# Reshaping a nanobody against mouse Fgd5

The starting design is a 123-residue nanobody that sits against a mostly helical surface of mouse FYVE, RhoGEF and PH domain-containing protein 5 (Fgd5), using all three CDR loops and part of its framework. None of these binders was made or tested, so every structure and binding effect is a prediction.

Target sequence: RALVIAQELLSSEKAYVQMLQHLSLDFHGAVLRALENVEQEGREPLAQEELRQGLRELPAICDLHQGILESLEQRLGDCGEGQPQVADIFLAREQEFEHHAAHILQFDRYLGLLAESCLLSPRLATTVREFEQSSQGGGQSMKHRMLRVVQRLFQYQVLLTDYLNNLCPDSAEYDNTQSALTLISKVTDRANES

Starting binder: QLQLVETGGGLVKPGGSLRLSCVVSGFTFSRYWMAWVRQAPGKELEWVSSISSGGSHTYYEDSVKGRFTISTDNAKNTLYLQMSSLKPEDTAVYYCARESIYMRSFDEYFDHWGQGTQVTVSS

Backbone model:
């Protein structure tokens, strides 16, 4: 049923935003502070500069998904027996989504830059290790946690496909959902190519 | 009904090789990220490797990178883990798992699990 799938989209978006807030507030801030100390010393290796630039996009990515979450909550919070209308939430943010999705898709590259940067900076290596040891969640590695950032785009593809399959083909929501899937599929095709 | 069934575990000497298989049924296999997770005696679950939907991207925990290869055969709905240069530290029960669509908590990263297959690396 379309409403049940829309509610699952909402609940999983809450969890994703919580994860992004954790990464954006704790990990990202600690890494950037460690990198600023290197820059203050007058020299920054190229790998560390690229990592710093990549990580500065995390707050904007978090804001994008906070907006998606707030819209989903509004649409589904008091939804009675009516048909859900959520596909336009993604379409209204098409340019933002495509821009930030490009950075999300490079997270495995950023993980490689992080590893290289840790070899060049013992301070950064200590910061990452301390964050990994302090993380909650049953022993999952920081690497796997950061891969969850990328996985959301593929999760949208699955959820929106299931949603579409439960909509009336003559409805405007069906057409909008097809358009949202086209947007998401374009982005995930780039991830499969990286 | 969702099922994940692992096979291919066993006893092997250090430096040896094993190929684990996981036959999947009850969902569209190629649309989900799949993973191998292991648990050594007395230790917590440890993520080993993931493969993206469609099979184009593979990811590995640092201690197994270069030694293990994750792959899929979508026609057979089968996930593989080719393990080589095995070490005593690789001794564990290895689970096939589907990565969760719904990220409700850290211990719900995986929504479906196999029963596991034992891998023992010893002289």
């Amino acid at each position: 049923r379309a409403l049940v799938i829309a509610q699952e989209l909402l609940s999983s978006e809450k969890a994703y935003v919580q994860m992004l807030q954790h990464l954006s507030l704790d990990f990202h801030g600690a890494v950037l502070r460690a990198l600023e100390n290197v820059e203050q010393e007058g020299r920054e290796p190229l790998a560390q500069e690229e990592l710093r630039q990549g990580l500065r996009e995390l707050p904007a990515i978090c804001d994008l998904h906070q907006g998606i979450l707030e819209s989903l909550e509004q649409r589904l919070g008091d939804c009675g027996e009516g048909q859900p209308q959520v596909a336009d939430i993604f379409l209204a943010r098409e340019q933002e989504f495509e821009h930030h999705a490009a950075h999300i898709l490079q997270f495995d590259r950023y993980l490689g830059l992080l590893a290289e940067s840790c070899l060049l900076s013992p301070r950064l290596a200590t910061t990452v290790r301390e964050f990994e040891q302090s993380s909650q969640g049953g022993g999952q590695s920081m690497k796997h946690r950061m891969l969850r950032v990328v996985q959301r785009l593929f999760q949208y593809q699955v959820l929106l496909t299931d949603y579409l399959n439960n909509l009336c083909p003559d409805s405007a929501e069906y057409d909008n959902t097809q358009s949202a899937l086209t947007l998401i599929s374009k982005v995930t095709d780039r991830a499969n190519e990286s | 009904q969702l099922q994940l069934v692992e096979t291919g575990g066993g006893l092997v000497k250090p430096g040896g090789s094993l190929r684990l298989s996981c036959v999947v049924s009850g969902f569209t296999f190629s649309r989900y990220w799949m993973a191998w997770v292991r648990q050594a005696p007395g230790k917590e679950l440890e993520w080993v490797s993931s493969i993206s939907s469609g099979g184009s991207h593979t990811y590995y925990e640092d201690s197994v990178k270069g030694r293990f290869t994750i792959s899929t055969d979508n026609a057979k709905n089968t996930l593989y883990l080719q393990m080589s240069s095995l070490k005593p530290e690789d001794t564990a029960v290895y689970y096939c798992a589907r990565e969760s669509i719904y990220m409700r908590s850290f211990d719900e990263y995986f929504d479906h699990w196999g029963q596991g297959t034992q891998v023992t690396v010893s002289s």

Numbering runs sequentially along each chain, without an antibody scheme. In CDR3, the binder's I101 and Y102 cover target L159, while its E99 forms a salt bridge with target R148. W33 in CDR1 rests on target Q151 and F154, H57 in CDR2 meets target N192, and framework D62 pairs with target K143.

Each step makes swaps in the template, the best binder so far.

## What comes of E to H at position 99, M to W at 103 and F to D at 106?

Predicted affinity is about unchanged, and the template stays. In CDR3, H99 keeps a hydrogen bond to target Q151 but gives up glutamate's salt bridge to R148. The larger W103 adds target A15 and Q155 to methionine's contacts, while D106 only grazes the surface. Extra packing may offset the lost charge pair.

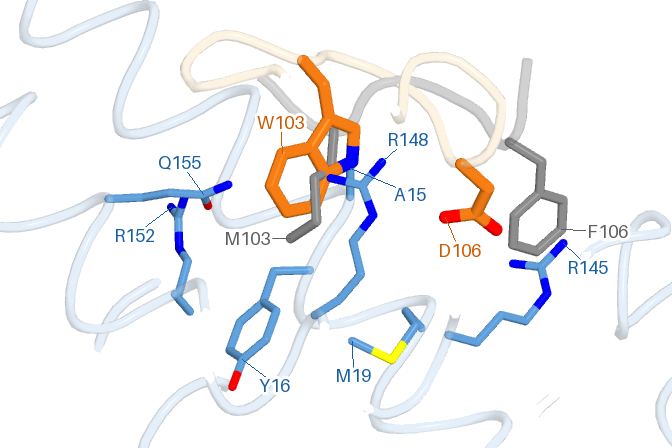
M to W at position 103 and F to D at 106 near target Y16, M19 and R148, with old side chains gray, new ones orange and target residues blue. These views use one predicted model apiece and draw its polar contacts as dashes; the description keeps to bonds found in a majority of the models.

## What about A to H at position 35, H to Y at 57, I to V at 101 and M to E at 103?

Computed binding goes up, and this becomes the template. Where histidine met target N192, the binder's Y57 lies against target L105, F154 and A191 and hydrogen-bonds to the backbone of T188. Binder V101 still covers target V158 and L159, H35 in CDR1 brushes target Q151, and E103 loses methionine's packing. A larger ring on a hydrophobic patch could explain the gain, but no swap is isolated.

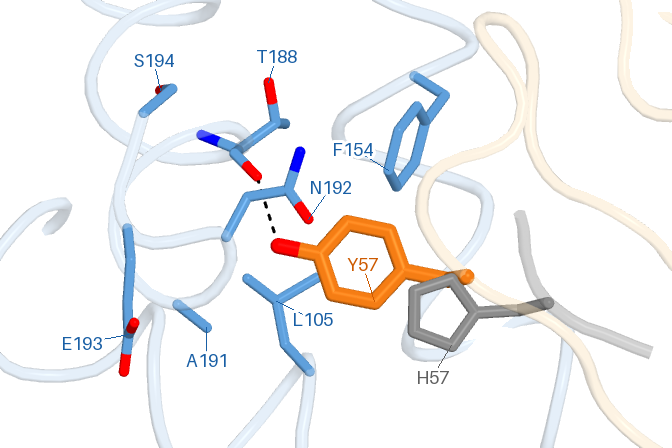
H to Y at position 57, with target L105, F154, T188 and A191.

## What follows from T to K at position 28 and H to A at 35?

The predicted effect is neutral, so neither CDR1 swap is kept. Position 28 makes no lasting target contact with either side chain, and alanine at 35 removes only a faint touch on target Q151.

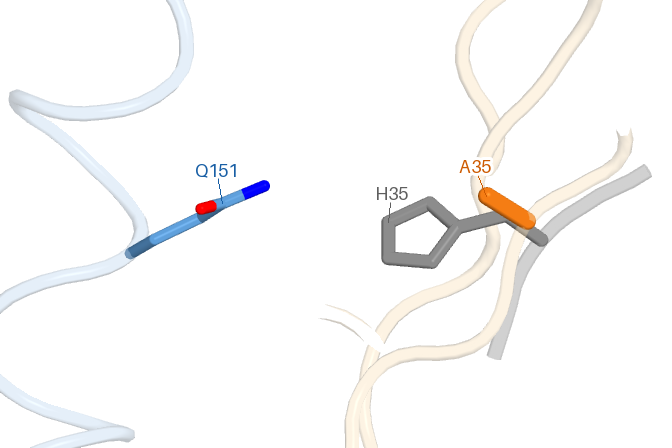
H to A at position 35, with target Q151.

## How do S to P at position 53, Y to H at 57, F to E at 106 and D to Y at 107 fare?

Predicted affinity falls, and the template stands. In CDR2, P53 settles on target F154, which serine only grazed, but H57 lacks tyrosine's packing against target L105 and F154. Neither CDR3 position engages the target before or after. The smaller ring at 57 may contribute, though these contacts do not single out a cause.

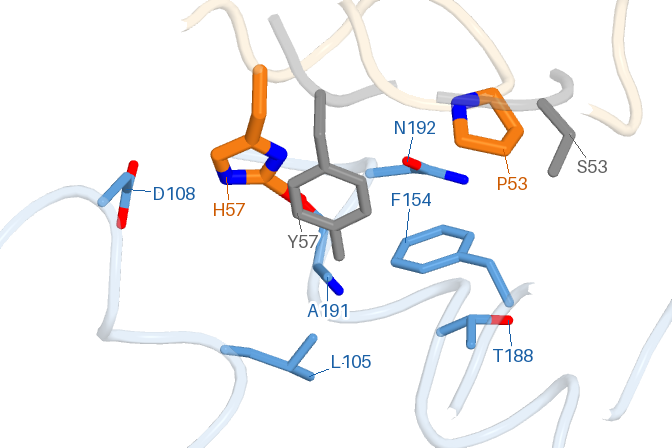
Y to H at position 57 and S to P at 53, with target L105, F154, A191 and N192.

## What does F to E at position 106 do alone?

Computed binding holds about level, and the swap is set aside. Phenylalanine had no stable partner, whereas the binder's E106 lies against target M19, hydrogen-bonds to its backbone and uses its own backbone to bond with target R148. CDR2 meanwhile loses contacts with target F154 and N192, which may cancel the benefit.

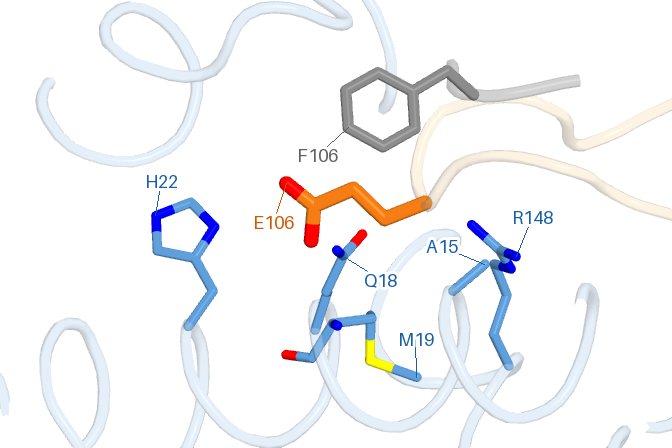
F to E at position 106 near target M19, H22 and R148, with the old binder laid onto the new pose.

## What happens with S to P at position 53, K to Y at 65, E to M at 103, F to E at 106 and D to H at 107?

Predicted affinity rises, and all five swaps enter the template. The binder's P53 rests on target F154, and the restored M103 reaches target S12 and A15, a small, uncharged patch that plausibly suits methionine better than glutamate. Binder E106 fits along target Q18, M19 and H22, while H107 skims target Q136. Framework Y65 has no steady partner but removes a positive charge beside target K143.

Since E106 alone made little difference, the gain probably needs at least one of its companions.

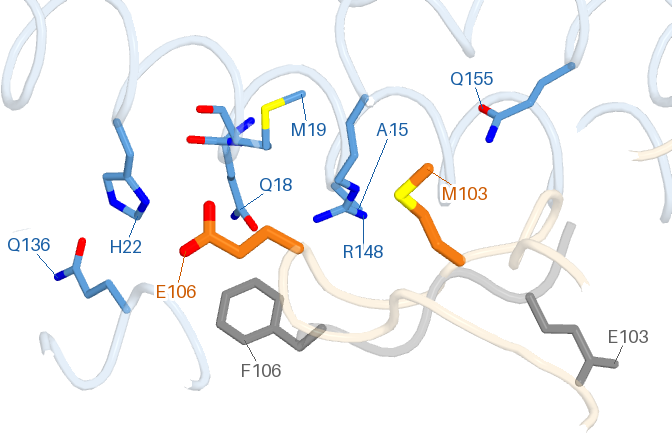
F to E at position 106 and E to M at 103 near target A15, Q18, M19 and H22, with the old binder laid onto the new pose.

## How does Y to H at position 57 fare by itself?

There is little change in predicted affinity, and the template keeps tyrosine. Histidine gives up packing on target I104 and N192 but retains a hydrogen bond to the backbone of A191. The binder's P53 and S56 pick up bonds to target N192, so the rest of CDR2 may compensate.

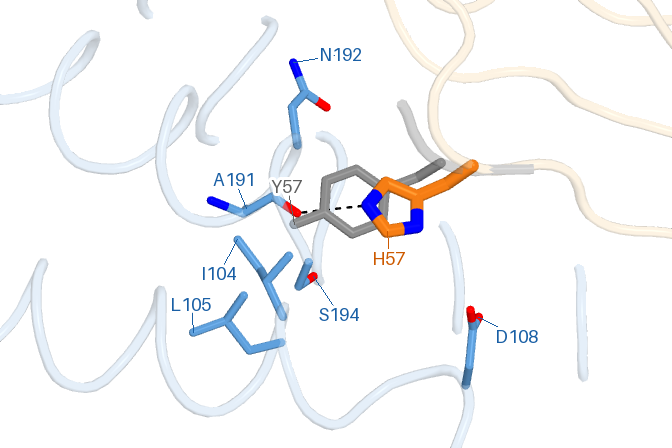
Y to H at position 57, with target I104, A191 and N192.

## What if Y to H at position 57 comes with Y to K at 65 and H to Y at 107?

Computed binding stays about the same, and nothing is carried forward. Binder H57 keeps only its packing on target N192, and K65 again puts a like charge near target K143. Binder Y107 turns a light touch on target Q136 into a hydrogen bond and leans on G137. These changes may balance, or each may simply be small.

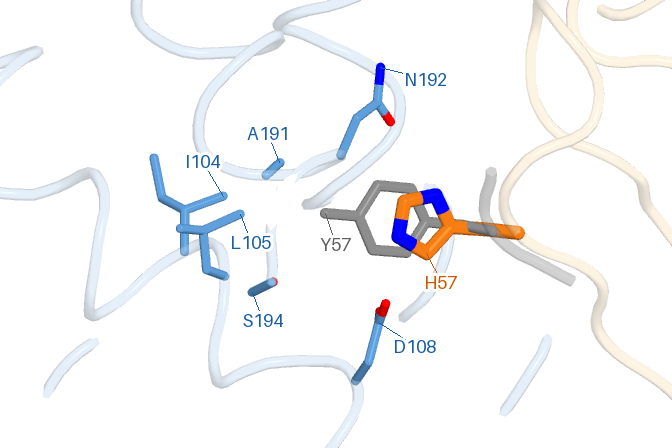
Y to H at position 57, beside target I104, D108 and N192.

## What results from H to A at position 35, Y to H at 57 and S to T at 105?

The predicted effect is negligible, leaving the template in place. Binder A35 drops a marginal contact with target Q151, and T105 in CDR3 skims target A15 much as serine did. H57 again loses tyrosine's packing, while the binder's Y59 gains contacts with target D108 and L111, perhaps making up the difference.

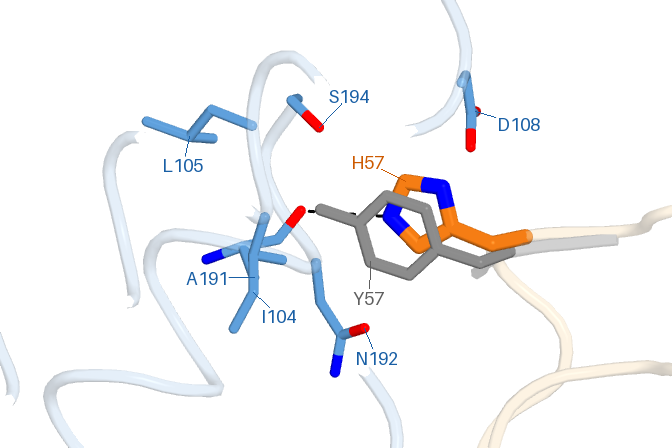
Y to H at position 57, near target I104, D108 and A191.

## Where do H to A at position 35, Y to K at 65 and V to I at 101 lead?

Computed binding goes down, so the swaps are dropped. The binder's V101 covered target Q155, V158 and L159, but the longer isoleucine misses L159. Binder A35 loses its brush with target Q151, and K65 returns beside target K143. Those two swaps have each appeared in neutral steps, which suggests a poorer fit at 101, although the combination could be responsible.

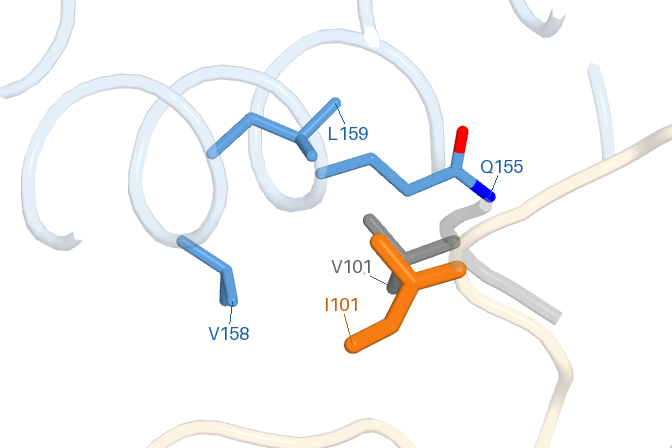
V to I at position 101, with target Q155, V158 and L159.

## What about H to A at position 35, Y to H at 57, S to T at 105 and H to Y at 107?

Predicted affinity increases slightly, making this the template. Binder H57 rests on target N192, A35 has no stable contact, and T105 grazes target A15. The first three swaps were neutral together, which points to Y107 in this setting. Yet it only brushes target H22 and Q136, where histidine brushed Q136, so its contacts do not explain the small gain.

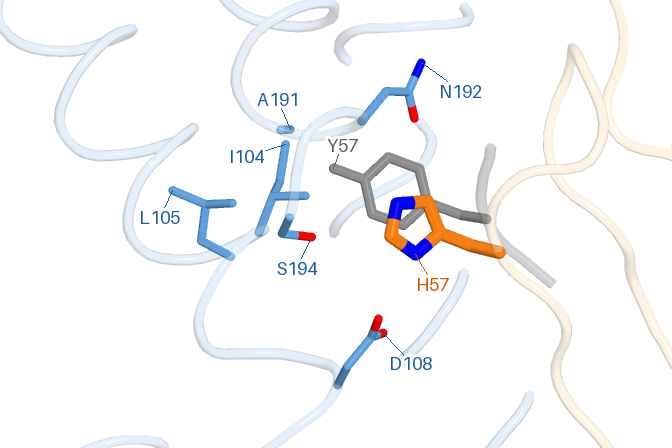
Y to H at position 57, alongside target I104, A191 and N192.

## What do G to S at position 54 and T to S at 105 bring?

Computed binding hardly moves, and the template is retained. In CDR2, S54 adds a faint touch on target N192 that glycine lacked. Position 105 skims target A15 with or without threonine's methyl group.

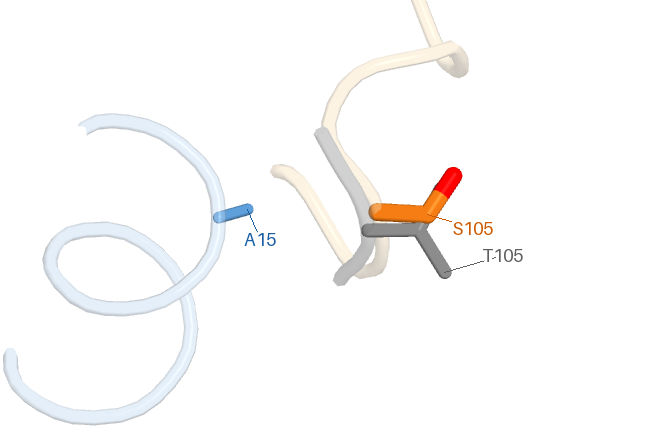
T to S at position 105, with target A15.

## How do Y to K at position 65, T to S at 105 and E to D at 108 play out?

Predicted affinity stays level, so none is adopted. In CDR3, either acid at 108 just reaches target R148, and S105 remains at the edge of target A15. Binder K65 is back near target K143, suggesting that this repulsion costs little.

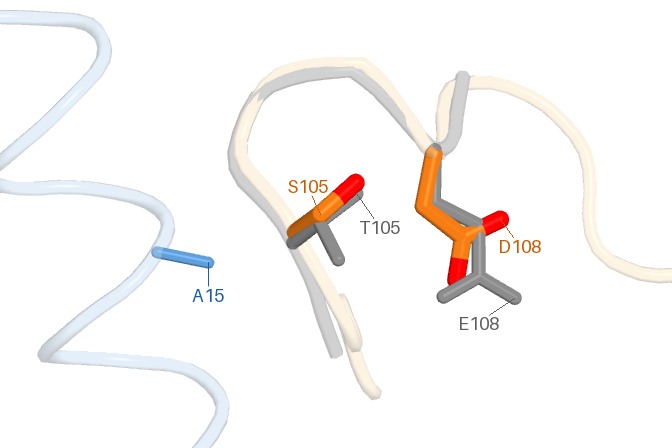
E to D at position 108 and T to S at 105, with target A15.

## What comes of H to Y at position 57, T to S at 105 and Y to H at 107?

The predicted effect is roughly neutral, and the template stays. Binder Y57 extends beyond target N192 to I104 and F154 and adds hydrogen bonds, while binder S56 loses its bond to N192. H107 sits closer against target Q136, and S105 still grazes target A15. The richer contacts bring no clear advantage.

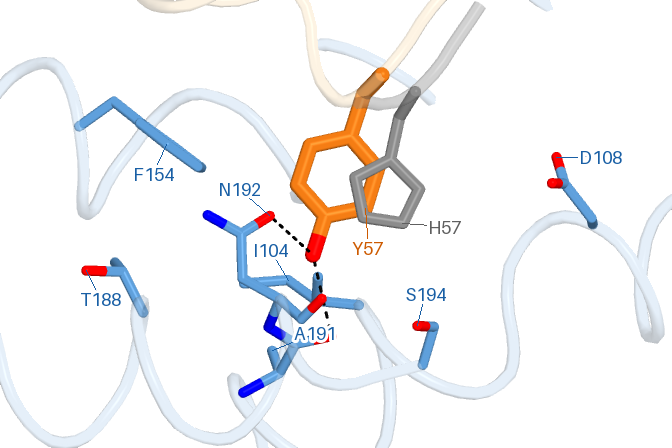
H to Y at position 57, with target I104, F154, A191 and N192.

## The resulting design and what Fgd5 asks of a binder

The best design comes from the eleventh step: QLQLVETGGGLVKPGGSLRLSCVVSGFTFSRYWMAWVRQAPGKELEWVSSISPGGSHTYYEDSVYGRFTISTDNAKNTLYLQMSSLKPEDTAVYYCARESVYMRTEYEYFDHWGQGTQVTVSS

Its predicted affinity is far above the starting design's, and its interface is modelled with confidence. It carries S to P at position 53, K to Y at 65, I to V at 101, S to T at 105, F to E at 106 and D to Y at 107.

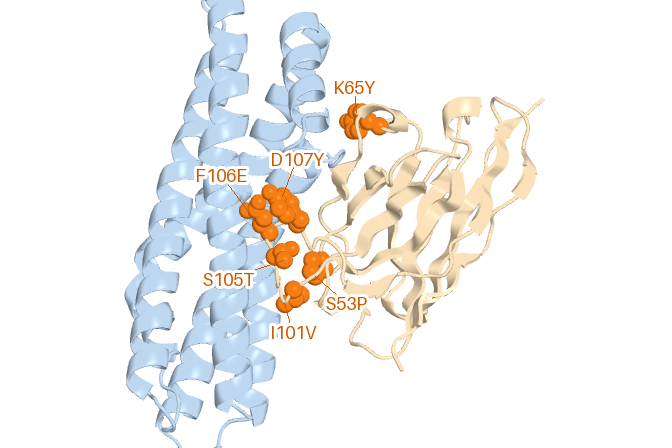
The whole final complex, with the target pale blue, the binder pale orange and side chains that differ from the start as orange spheres.

The predictions favor a CDR3 with hydrophobic side chains against the target's helices: a compact V101 on target V158 and L159, an aromatic Y102 on L159, and a flexible M103 on target A15 and Y16. Around them, binder E99 pairs with target R148, and E106 hydrogen-bonds to target H22. The binder's aromatic W33, W47, Y59, Y109 and F110 cover the target helix from K143 to F154, and its D62 pairs with K143, though none of these six was varied.

In CDR2, the favored designs put proline against target F154 and accept histidine or tyrosine at 57. Binder positions 28, 54, 105 and 108 seem indifferent to the swaps tried.

The likeliest things to avoid are isoleucine at 101 and glutamate at 103, though neither was isolated. Context also matters: binder P53, H57, E106 and Y107 together lower computed binding in a template carrying E103, yet all appear in the best design. The predictions favor them in the company of A35, Y65, M103 and T105, of which only the methionine sits firmly on the target.